# Mutating a Minibinder Against RuvC, One Step at a Time

Target, the crossover junction endodeoxyribonuclease RuvC from Bacteria: MDEVPTDLRVLGIDPGSAVTGYGIVVLRGQELTALEYGAWRLDVRLPLEERLRQLYEAIVALVAGYRPQEVAIEDFYVGHARAAVTIGQVRAMALLAAAQAGLPVSLYRPLEVKQAVVGYGLGDKAQVQEMVRALLRLETAPQPPDAADALAVAICHALKRMAQQALRRASGGRP
Binder, the 64-residue starting minibinder: MTEEQKKMAKEFLKEAVKAKKAGDYEKMASVPFRAGGFLVEQLFAEYGDDDPEIRRLREEYLNQ

Modelled complex:
Amino acid sequence: MDEVPTDLRVLGIDPGSAVTGYGIVVLRGQELTALEYGAWRLDVRLPLEERLRQLYEAIVALVAGYRPQEVAIEDFYVGHARAAVTIGQVRAMALLAAAQAGLPVSLYRPLEVKQAVVGYGLGDKAQVQEMVRALLRLETAPQPPDAADALAVAICHALKRMAQQALRRASGGRP
Amino acid sequence: MTEEQKKMAKEFLKEAVKAKKAGDYEKMASVPFRAGGFLVEQLFAEYGDDDPEIRRLREEYLNQ
């Protein structure tokens, strides 16, 4: 995972207790574009194990269809709320789907994602959704907001990969 | 930080201060600018502010 492919496809996942966001970005050179994004709503009328199975299968289908090369998942460590437990279970489905596909996974904390997307020193009040729109050159902010949050996770990973590549070159890396 | 990394950080920070003073928000919202910011913050977190010029430029950028 040290070299950045010519066209790096990153799947970002924003695990949620009721809604899970997903977003796929393509990094080409120094440009980011959105390939696909959206959200999955868990059907609360179903038993938990069935909700998790359906989510897992949706993630597997997304990976098979769009063939991302790297997966980025928001890593929110849970407090004691029941919703936090469900988020952990959802995250586990994303981890399992990535592992089954043999894809590398990177975990990002919410503050790390926010700082990467809104820009350090540009204010704490910048909206993640507007910055996602701007960075991906979209006409309007992605909907639903959960999709924008997942795209933010993918953008964060892409920016980290760009920074890592630049640092290797600045450290006297070979051509 | 290596001398090449220091040069890269200084060049980015000078550009960032200039863009913020000019209110060039389109440039500041660009992918290259975000990647540069990420890179500088990663270097600062790992090596600290062992260069007075880097520290001064970073403070100037943040305090606009």

RuvC is the enzyme that cuts Holliday junctions during DNA recombination and repair. The site on it is largely nonpolar. Two stretches of target helix, one around Leu135 and one running from Leu159 to Ala170, supply leucines, alanines and Met162, and the strand residue Leu32 lies alongside. Next to them is a loop, Gly119 to Leu122, with Tyr120 in it and exposed backbone to bond with.

The binder's helix 3 does most of the work. Its Val31, Ala35, Phe38, Leu39 and Leu43 pack on the nonpolar surface, while its Arg34 hydrogen-bonds to the backbone of the target's Val117 and Val118. From helix 1, the binder's Met8 packs on the target's Ala170 and its Lys20 bonds to the backbone of Gly121. From helix 4, the binder's Arg58 and Tyr61 reach Tyr120.

All structures and all effects on binding described here are outputs of a prediction model; none has been tested in a laboratory. Each mutant is compared with the working design, the best one so far.

## 1. What does L39A do in the middle of helix 3?

The mutation is predicted to be neutral, so the working design keeps Leu39. That leucine packs on the target's Ala166 and Leu167. Alanine still packs on Leu167 and also meets Ala163. Perhaps a smaller side chain is enough here because it is still nonpolar.

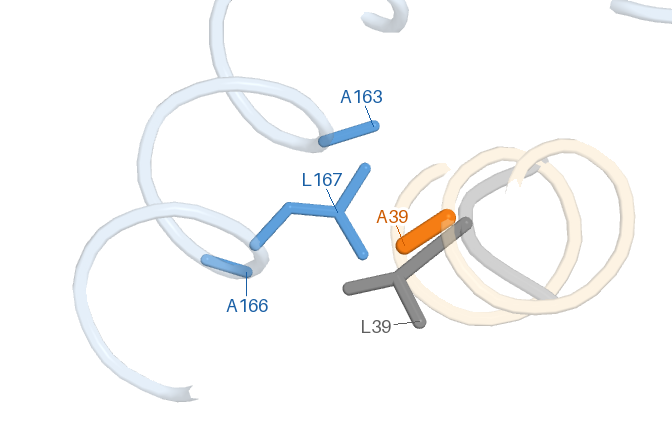
Close-up of L39A, with the old side chain gray, the new one orange and the target's Ala163, Ala166 and Leu167 blue. Each close-up shows one of several predicted models, with close polar atoms joined by dashes; the description keeps to bonds found in a majority of the models.

## 2. What if K20T, L39H and E41Y are made together?

This triple mutant is predicted to bind more weakly, and the working design stays unchanged. Before the change, Lys20 on helix 1 bonds to the backbone of the target's Gly121, while on helix 3 Leu39 packs on Ala166 and Leu167 and Glu41 packs on Tyr120. The model does not place the new side chains reliably. Polar histidine may suit the nonpolar patch poorly, but the three effects cannot be separated.

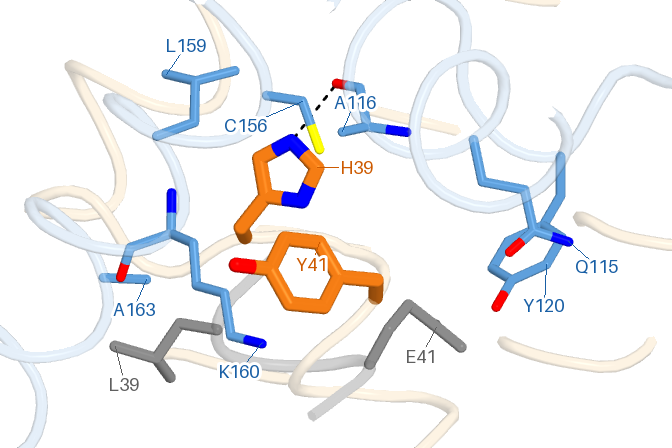
Close-up of L39H and E41Y, with target residues including Gln115, Tyr120, Lys160 and Ala163.

## 3. Can a valine stand in for a glutamine, as in Q42V?

Q42V is computed to be neutral, and Gln42 stays. This helix 3 residue packs on the target's Leu167, which the shorter valine only grazes. Hydrogen bonds from the binder's Lys20, Arg58 and Tyr61 to the target's loop also vanish from the model. The contacts do not explain why such losses leave the prediction level.

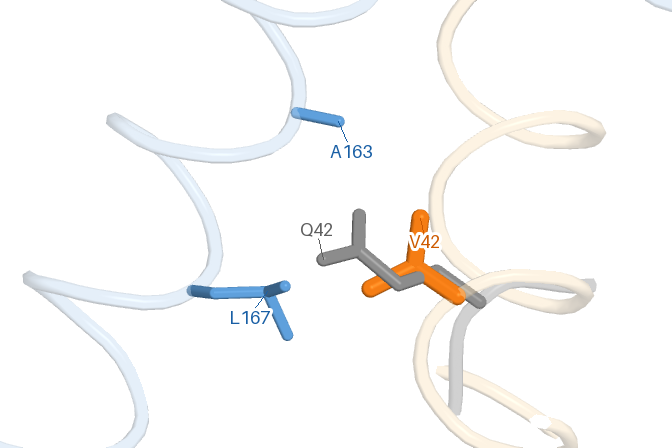
Close-up of Q42V, with the target's Ala163 and Leu167.

## 4. How does the loop before helix 3 take S30L?

S30L is predicted to be deleterious, so Ser30 remains. The serine sits in the short link between helices 2 and 3 and makes only slight contact with the target's Leu135. The leucine's position is uncertain in the model, which leaves no new contacts to read. One possibility is that a larger, nonpolar side chain suits this loop badly.

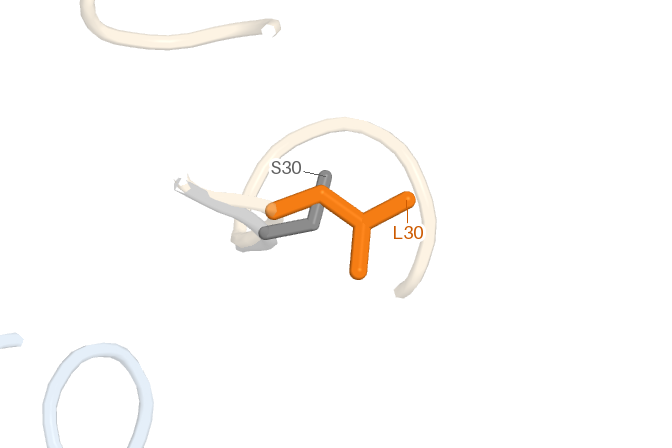
Close-up of S30L, where no target residue is close enough to be drawn.

## 5. Does helix 4 need its arginine, or will R58M do?

The methionine mutant is predicted to bind more weakly, and Arg58 is kept. The arginine hydrogen-bonds to the target's Tyr120; methionine holds no lasting contact with the target. Lys20's bond to the backbone of Gly121 goes too, although the binder's Phe38 newly packs on Leu159. Methionine's side chain has no charge and cannot replace the arginine's hydrogen bond, which may be part of the cost.

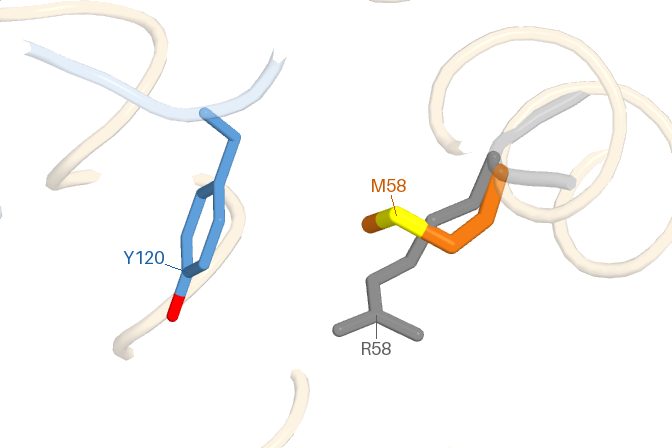
Close-up of R58M, with the target's Tyr120.

## 6. What follows from trimming a charged side chain with E41S?

Little changes: E41S is predicted to be neutral, and the working design keeps Glu41. On helix 3, the glutamate packs on the target's Tyr120, whereas serine makes only light contact with it. The likely reason for the lighter touch is serine's size, and the prediction suggests that this contact carries little weight.

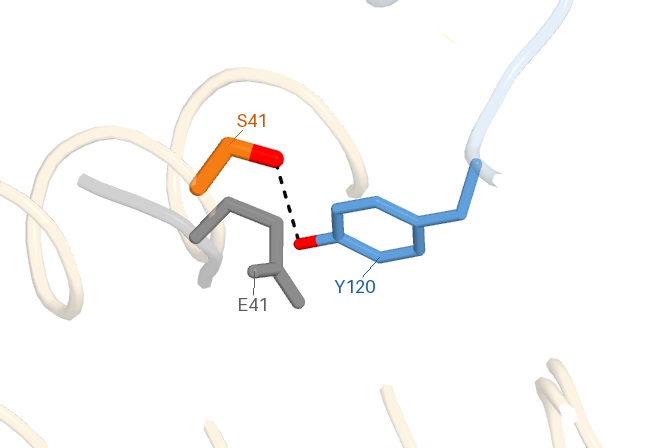
Close-up of E41S, with the target's Tyr120.

## 7. Is there a place for a large aromatic ring at L43W?

L43W is computed to be unfavorable, so Leu43 stays. The leucine, toward the end of helix 3, packs on the target's Leu167. No dependable placement emerges for the tryptophan, so its contacts are unknown. It may simply be too bulky for the space that leucine fills.

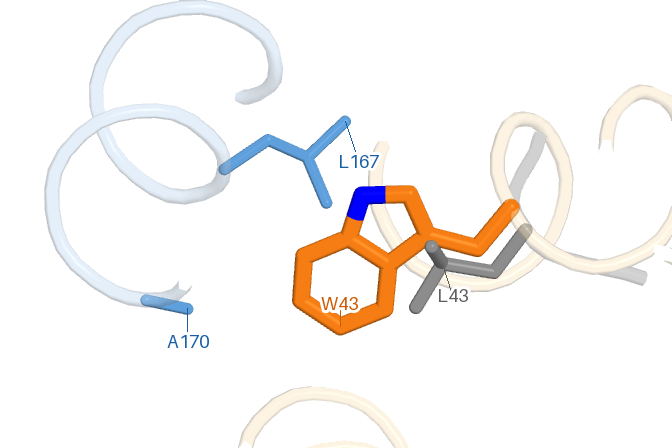
Close-up of L43W, the mutant laid onto the earlier design's pose, with the target's Leu167 and Ala170.

## 8. Does an aromatic side chain suit the loop, as in S30F?

S30F is predicted to be deleterious, and Ser30 stays once more. The serine's slight contact with the target's Leu135 gives way to a phenylalanine with no stable contact at all. Elsewhere, Lys20 loses its bond to Gly121 and Val31 its packing on Gln30, while Phe38 gains packing on Leu159. As with leucine, size and nonpolar character may be the trouble.

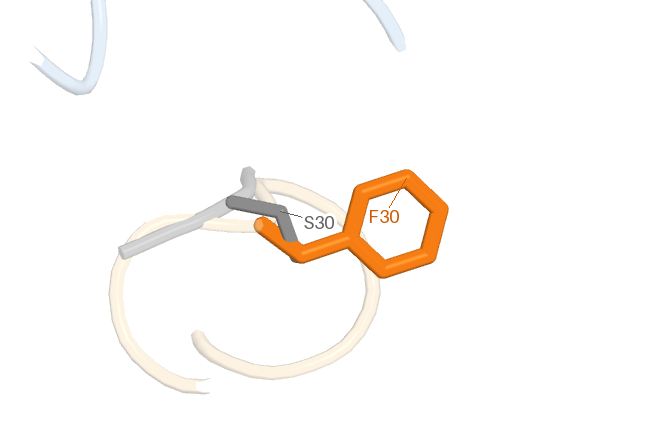
Close-up of S30F, where no target residue is close enough to be drawn.

## 9. What do S30Q, R34M and R58G do as a set?

Together they are predicted to be strongly deleterious, and none is kept. In the working design, helix 3's Arg34 bonds to the backbone of the target's Val117 and Val118 and packs on Gly119, Leu135 and Leu159. Arg58 bonds to Tyr120, and Ser30 has its slight contact with Leu135. The mutant's side chains cannot be placed with confidence. Neither methionine nor glycine can supply an arginine's side-chain hydrogen bonds, a plausible reason, though the set does not show which mutation matters most.

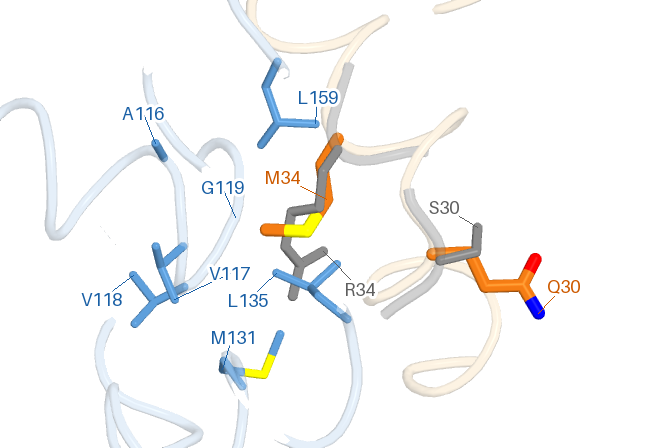
Close-up of R34M and S30Q, with target residues including Val117, Val118, Gly119, Leu135 and Leu159.

## 10. Can helix 1 carry a negative charge at M8E?

M8E is predicted to bind more weakly, so Met8 stays. Both the methionine and the glutamate pack on the target's Ala170. The binder's Gln5 even gains a bond to the backbone of Leu167, and its Tyr25 reaches Leu122. Against that, Lys20 loses its bond to Gly121, and Arg34 loses its bond to Val117 and its packing on Gly119. A charge set against nonpolar alanine is a likely drawback.

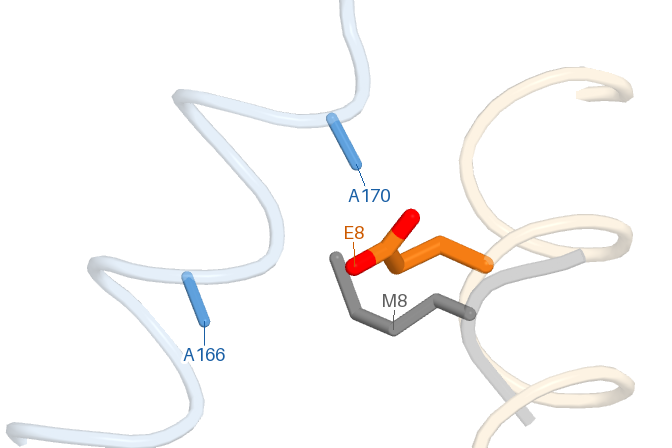
Close-up of M8E, with the target's Ala166 and Ala170.

## 11. What does one added hydroxyl do in F38Y?

F38Y is predicted to be beneficial, and Tyr38 enters the working design. On helix 3, Phe38 packs on the target's Ala116, Lys160 and Ala163. Tyrosine keeps the first two and adds a hydrogen bond to Glu112. Its polar hydroxyl, which phenylalanine lacks, probably accounts for the gain.

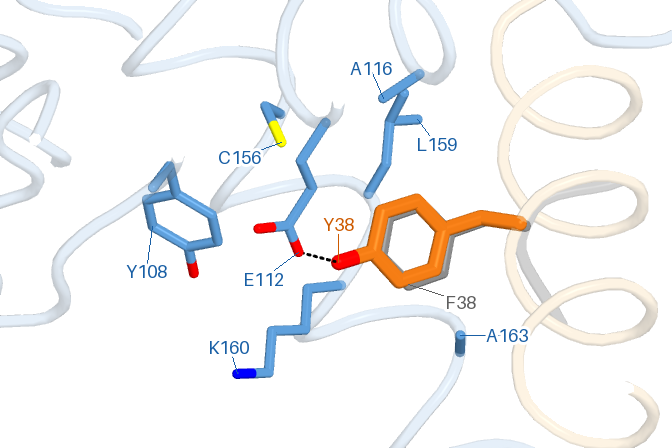
Close-up of F38Y, with target residues including Glu112, Ala116, Lys160 and Ala163.

## 12. What happens when a glycine gains a side chain in G37E?

G37E is computed to be favorable, and Glu37 joins Tyr38 in the working design. Gly37, on helix 3, only skims the target's Tyr120. The glutamate packs on Gly119 and Tyr120 and hydrogen-bonds to the backbone of Tyr120. Tyr61's bond to that backbone and Arg34's packing on Gly119 disappear, while the binder's Tyr25 gains Leu122 and its Met28 gains Gly121. A plausible reason is that glutamate offers a polar side chain where glycine has none.

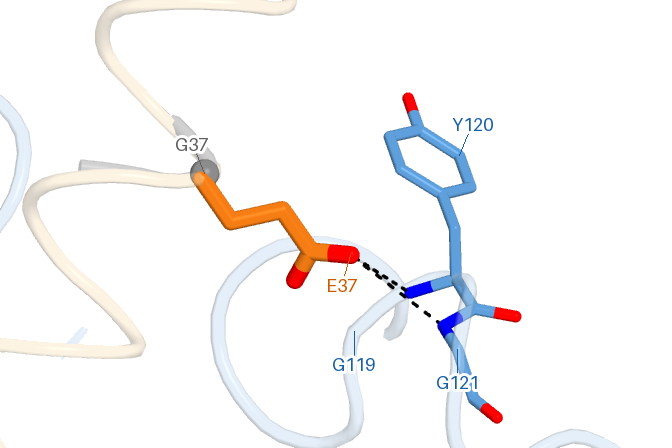
Close-up of G37E, with the target's Gly119, Tyr120 and Gly121.

## 13. Can helix 2 take a tryptophan at M28W?

On its own, M28W is predicted to be strongly deleterious, so Met28 stays. The methionine packs on the target's Gly121 and Leu122. With tryptophan the binder adopts a different predicted pose, in which the new ring makes only slight contact with Tyr120. The contacts show what is lost, but not why the pose changes.

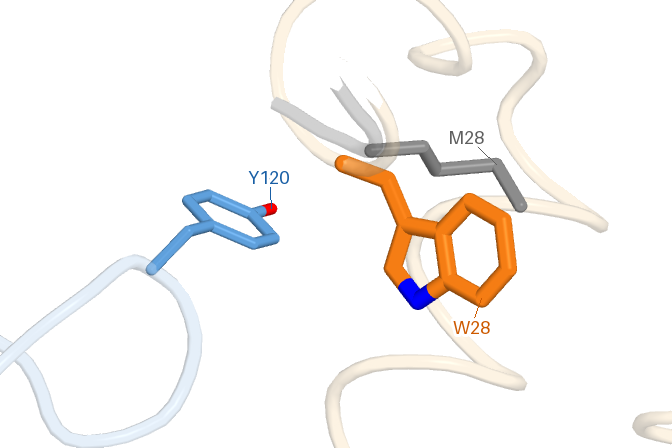
Close-up of M28W, the old binder laid onto the new pose, with the target's Tyr120.

## 14. Do fuller side chains help helix 3 in V31M, A35L and E41P?

The combination is predicted to be deleterious, and all three are dropped. Yet the packing grows. Met31 keeps the target's Leu32 and Met162 and adds Leu135 and Leu159, though it loses Gln30. Leu35 adds Ala163 to Met162, and Pro41 stays on Tyr120. Meanwhile, Tyr38 loses its bond to Glu112, Met8 its packing on Ala166 and Pro32 its packing on Gln30. The contacts do not settle the cause, and no single mutation can be blamed.

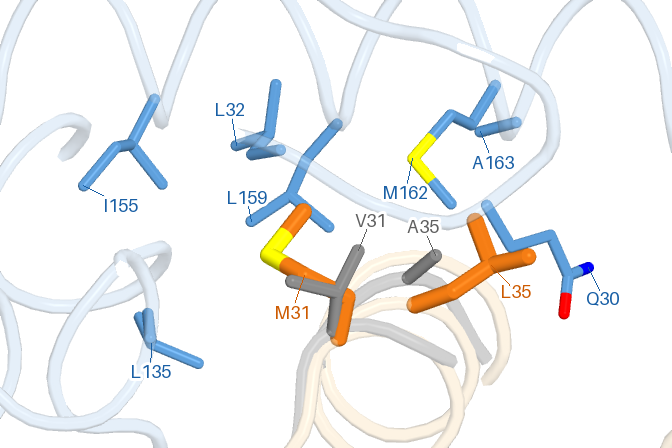
Close-up of V31M and A35L, with target residues including Leu32, Leu135, Leu159, Met162 and Ala163.

## 15. What is the joint effect of Q5R, K20H and Y38F?

This mutant is predicted to bind far more weakly, and the working design is left alone. On helix 1, Gln5 lightly touches the target's Leu167 and Ser171, and Lys20 bonds to the backbone of Gly121; neither replacement keeps a steady contact. On helix 3, Phe38 loses the bond to Glu112 and packs on Leu159 instead. The whole pose shifts. Losing the tyrosine's hydroxyl may contribute, but the three mutations cannot be told apart.

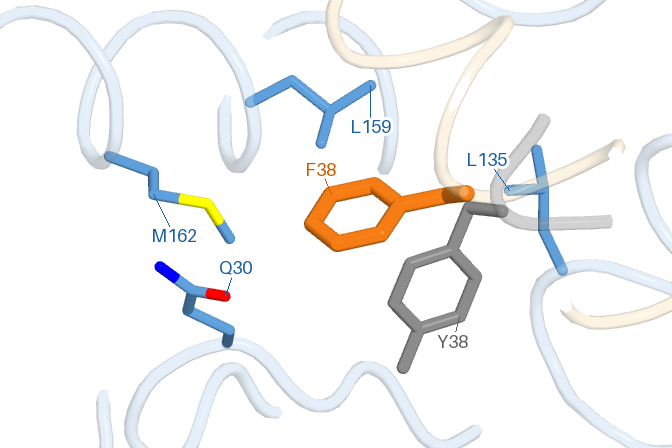
Close-up of Y38F, the old binder laid onto the new pose, with the target's Gln30, Leu135, Leu159 and Met162.

## 16. Can helix 3 begin with a proline, as in V31P?

V31P is predicted to be neutral, so Val31 stays for now. The valine packs on the target's Gln30, Leu32 and Met162. Proline keeps Leu32 and Met162 and trades Gln30 for Leu135, while the binder's Leu43 loses its packing on Leu167. Both side chains are small and nonpolar, which may be why the exchange comes out even.

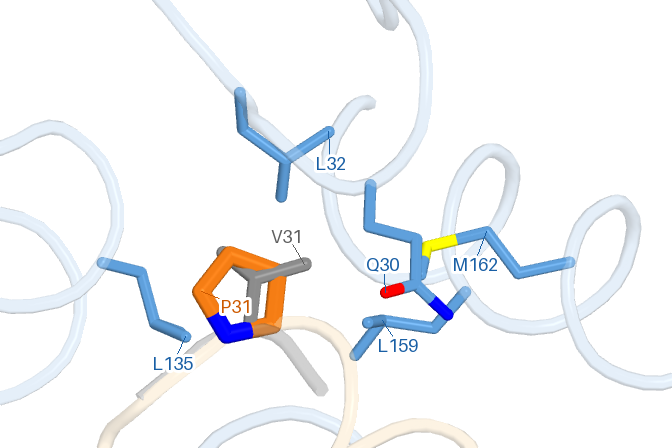
Close-up of V31P, with the target's Gln30, Leu32, Leu135, Leu159 and Met162.

## 17. And a proline two positions earlier, in A29P?

A29P is computed to be strongly unfavorable, and Ala29 is retained. At the end of helix 2, alanine and proline alike pack on the target's Met131. Around them, Met28 loses Gly121 and Leu122, and Lys20 loses its bond to Gly121, though Arg34 gains one to the backbone of Val117. Proline's rigid ring may disturb the helix here.

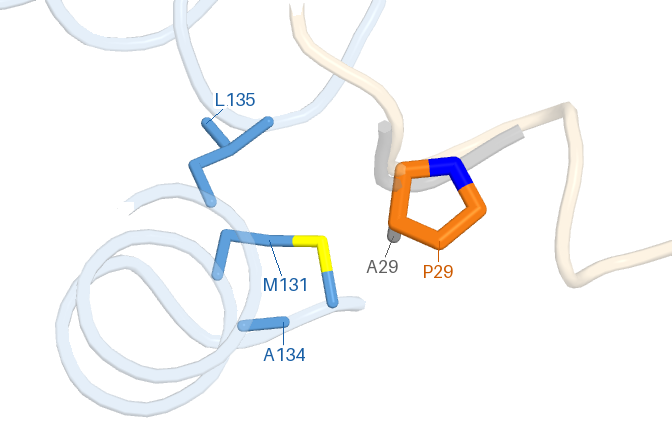
Close-up of A29P, with the target's Met131, Ala134 and Leu135.

## 18. What if M28W, V31P and E41R arrive together?

The trio is predicted to be beneficial, and all three mutations enter the working design. Trp28 now packs on the target's Val118, Leu122, Ala126 and Met131, where Met28 has Gly121 and Leu122. Pro31 packs on Leu32 and Leu135, and Arg41 reaches Gln115 as well as Tyr120. Lys20's bond to Gly121 and Tyr61's packing on that residue are lost. The tryptophan's large nonpolar surface may help in this pose, but the credit belongs to the combination, since M28W alone fares badly.

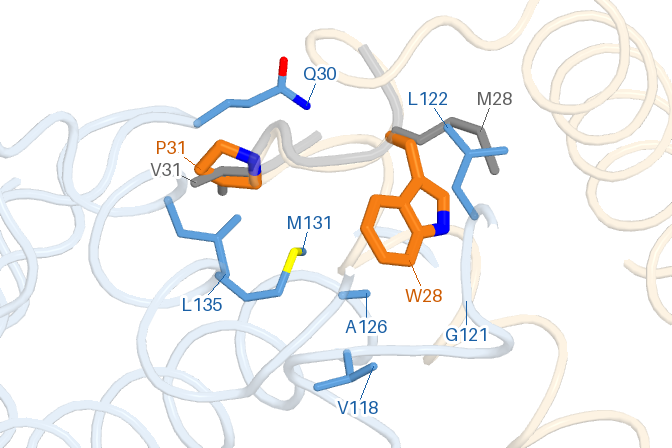
Close-up of V31P and M28W, with target residues including Val118, Leu122, Ala126, Met131 and Leu135.

## The design that comes out on top

The last mutant is the overall best, and it is predicted to bind far more tightly than the starting design. It carries M28W, V31P, G37E, F38Y and E41R.

Final design: MTEEQKKMAKEFLKEAVKAKKAGDYEKWASPPFRAGEYLVRQLFAEYGDDDPEIRRLREEYLNQ

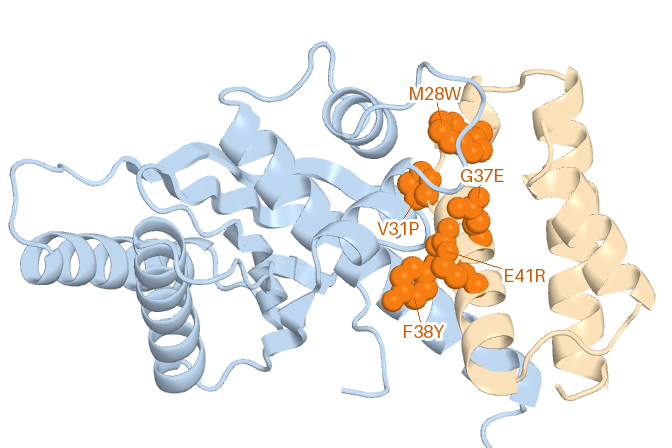
The whole final complex, with the target pale blue, the binder pale orange and the side chains that differ from the start shown as orange spheres.

## What this target wants from a binder

The predictions favor a helix 3 that lays modest nonpolar side chains along the target's Leu32, Leu135, Met162, Ala163 and Leu167. Positions 31, 35, 39 and 43 do this. Valine and proline are equivalent at 31 when swapped alone, and alanine is tolerated at 39. Tryptophan at 43 is unfavorable. Histidine at 39, methionine at 31 and leucine at 35 appear only in losing combinations, so the doubt about them is weaker. On helix 1, position 8 favors nonpolar methionine over a charge.

Polar groups pay at the edges. Position 38 favors an aromatic ring with a hydroxyl, although the bond to Glu112 is absent from the final model, where Tyr38 still packs on Ala116 and Lys160. Position 37 favors glutamate beside Gly119 and Tyr120. Arginine at 34, bonded to the backbone of Val118, looks worth keeping, though it is replaced only once, within a set. Arginine at 58 is also preferred to methionine, even though it makes no contact in the final model.

Position 28 can hold a tryptophan against Leu122 and Met131, but only the version with Pro31 and Arg41 is favorable. Positions 41 and 42 are more forgiving: serine at 41 and valine at 42 are both neutral. What the predictions advise against is a proline at 29, a large nonpolar side chain at 30, and judging a mutation by its number of contacts alone.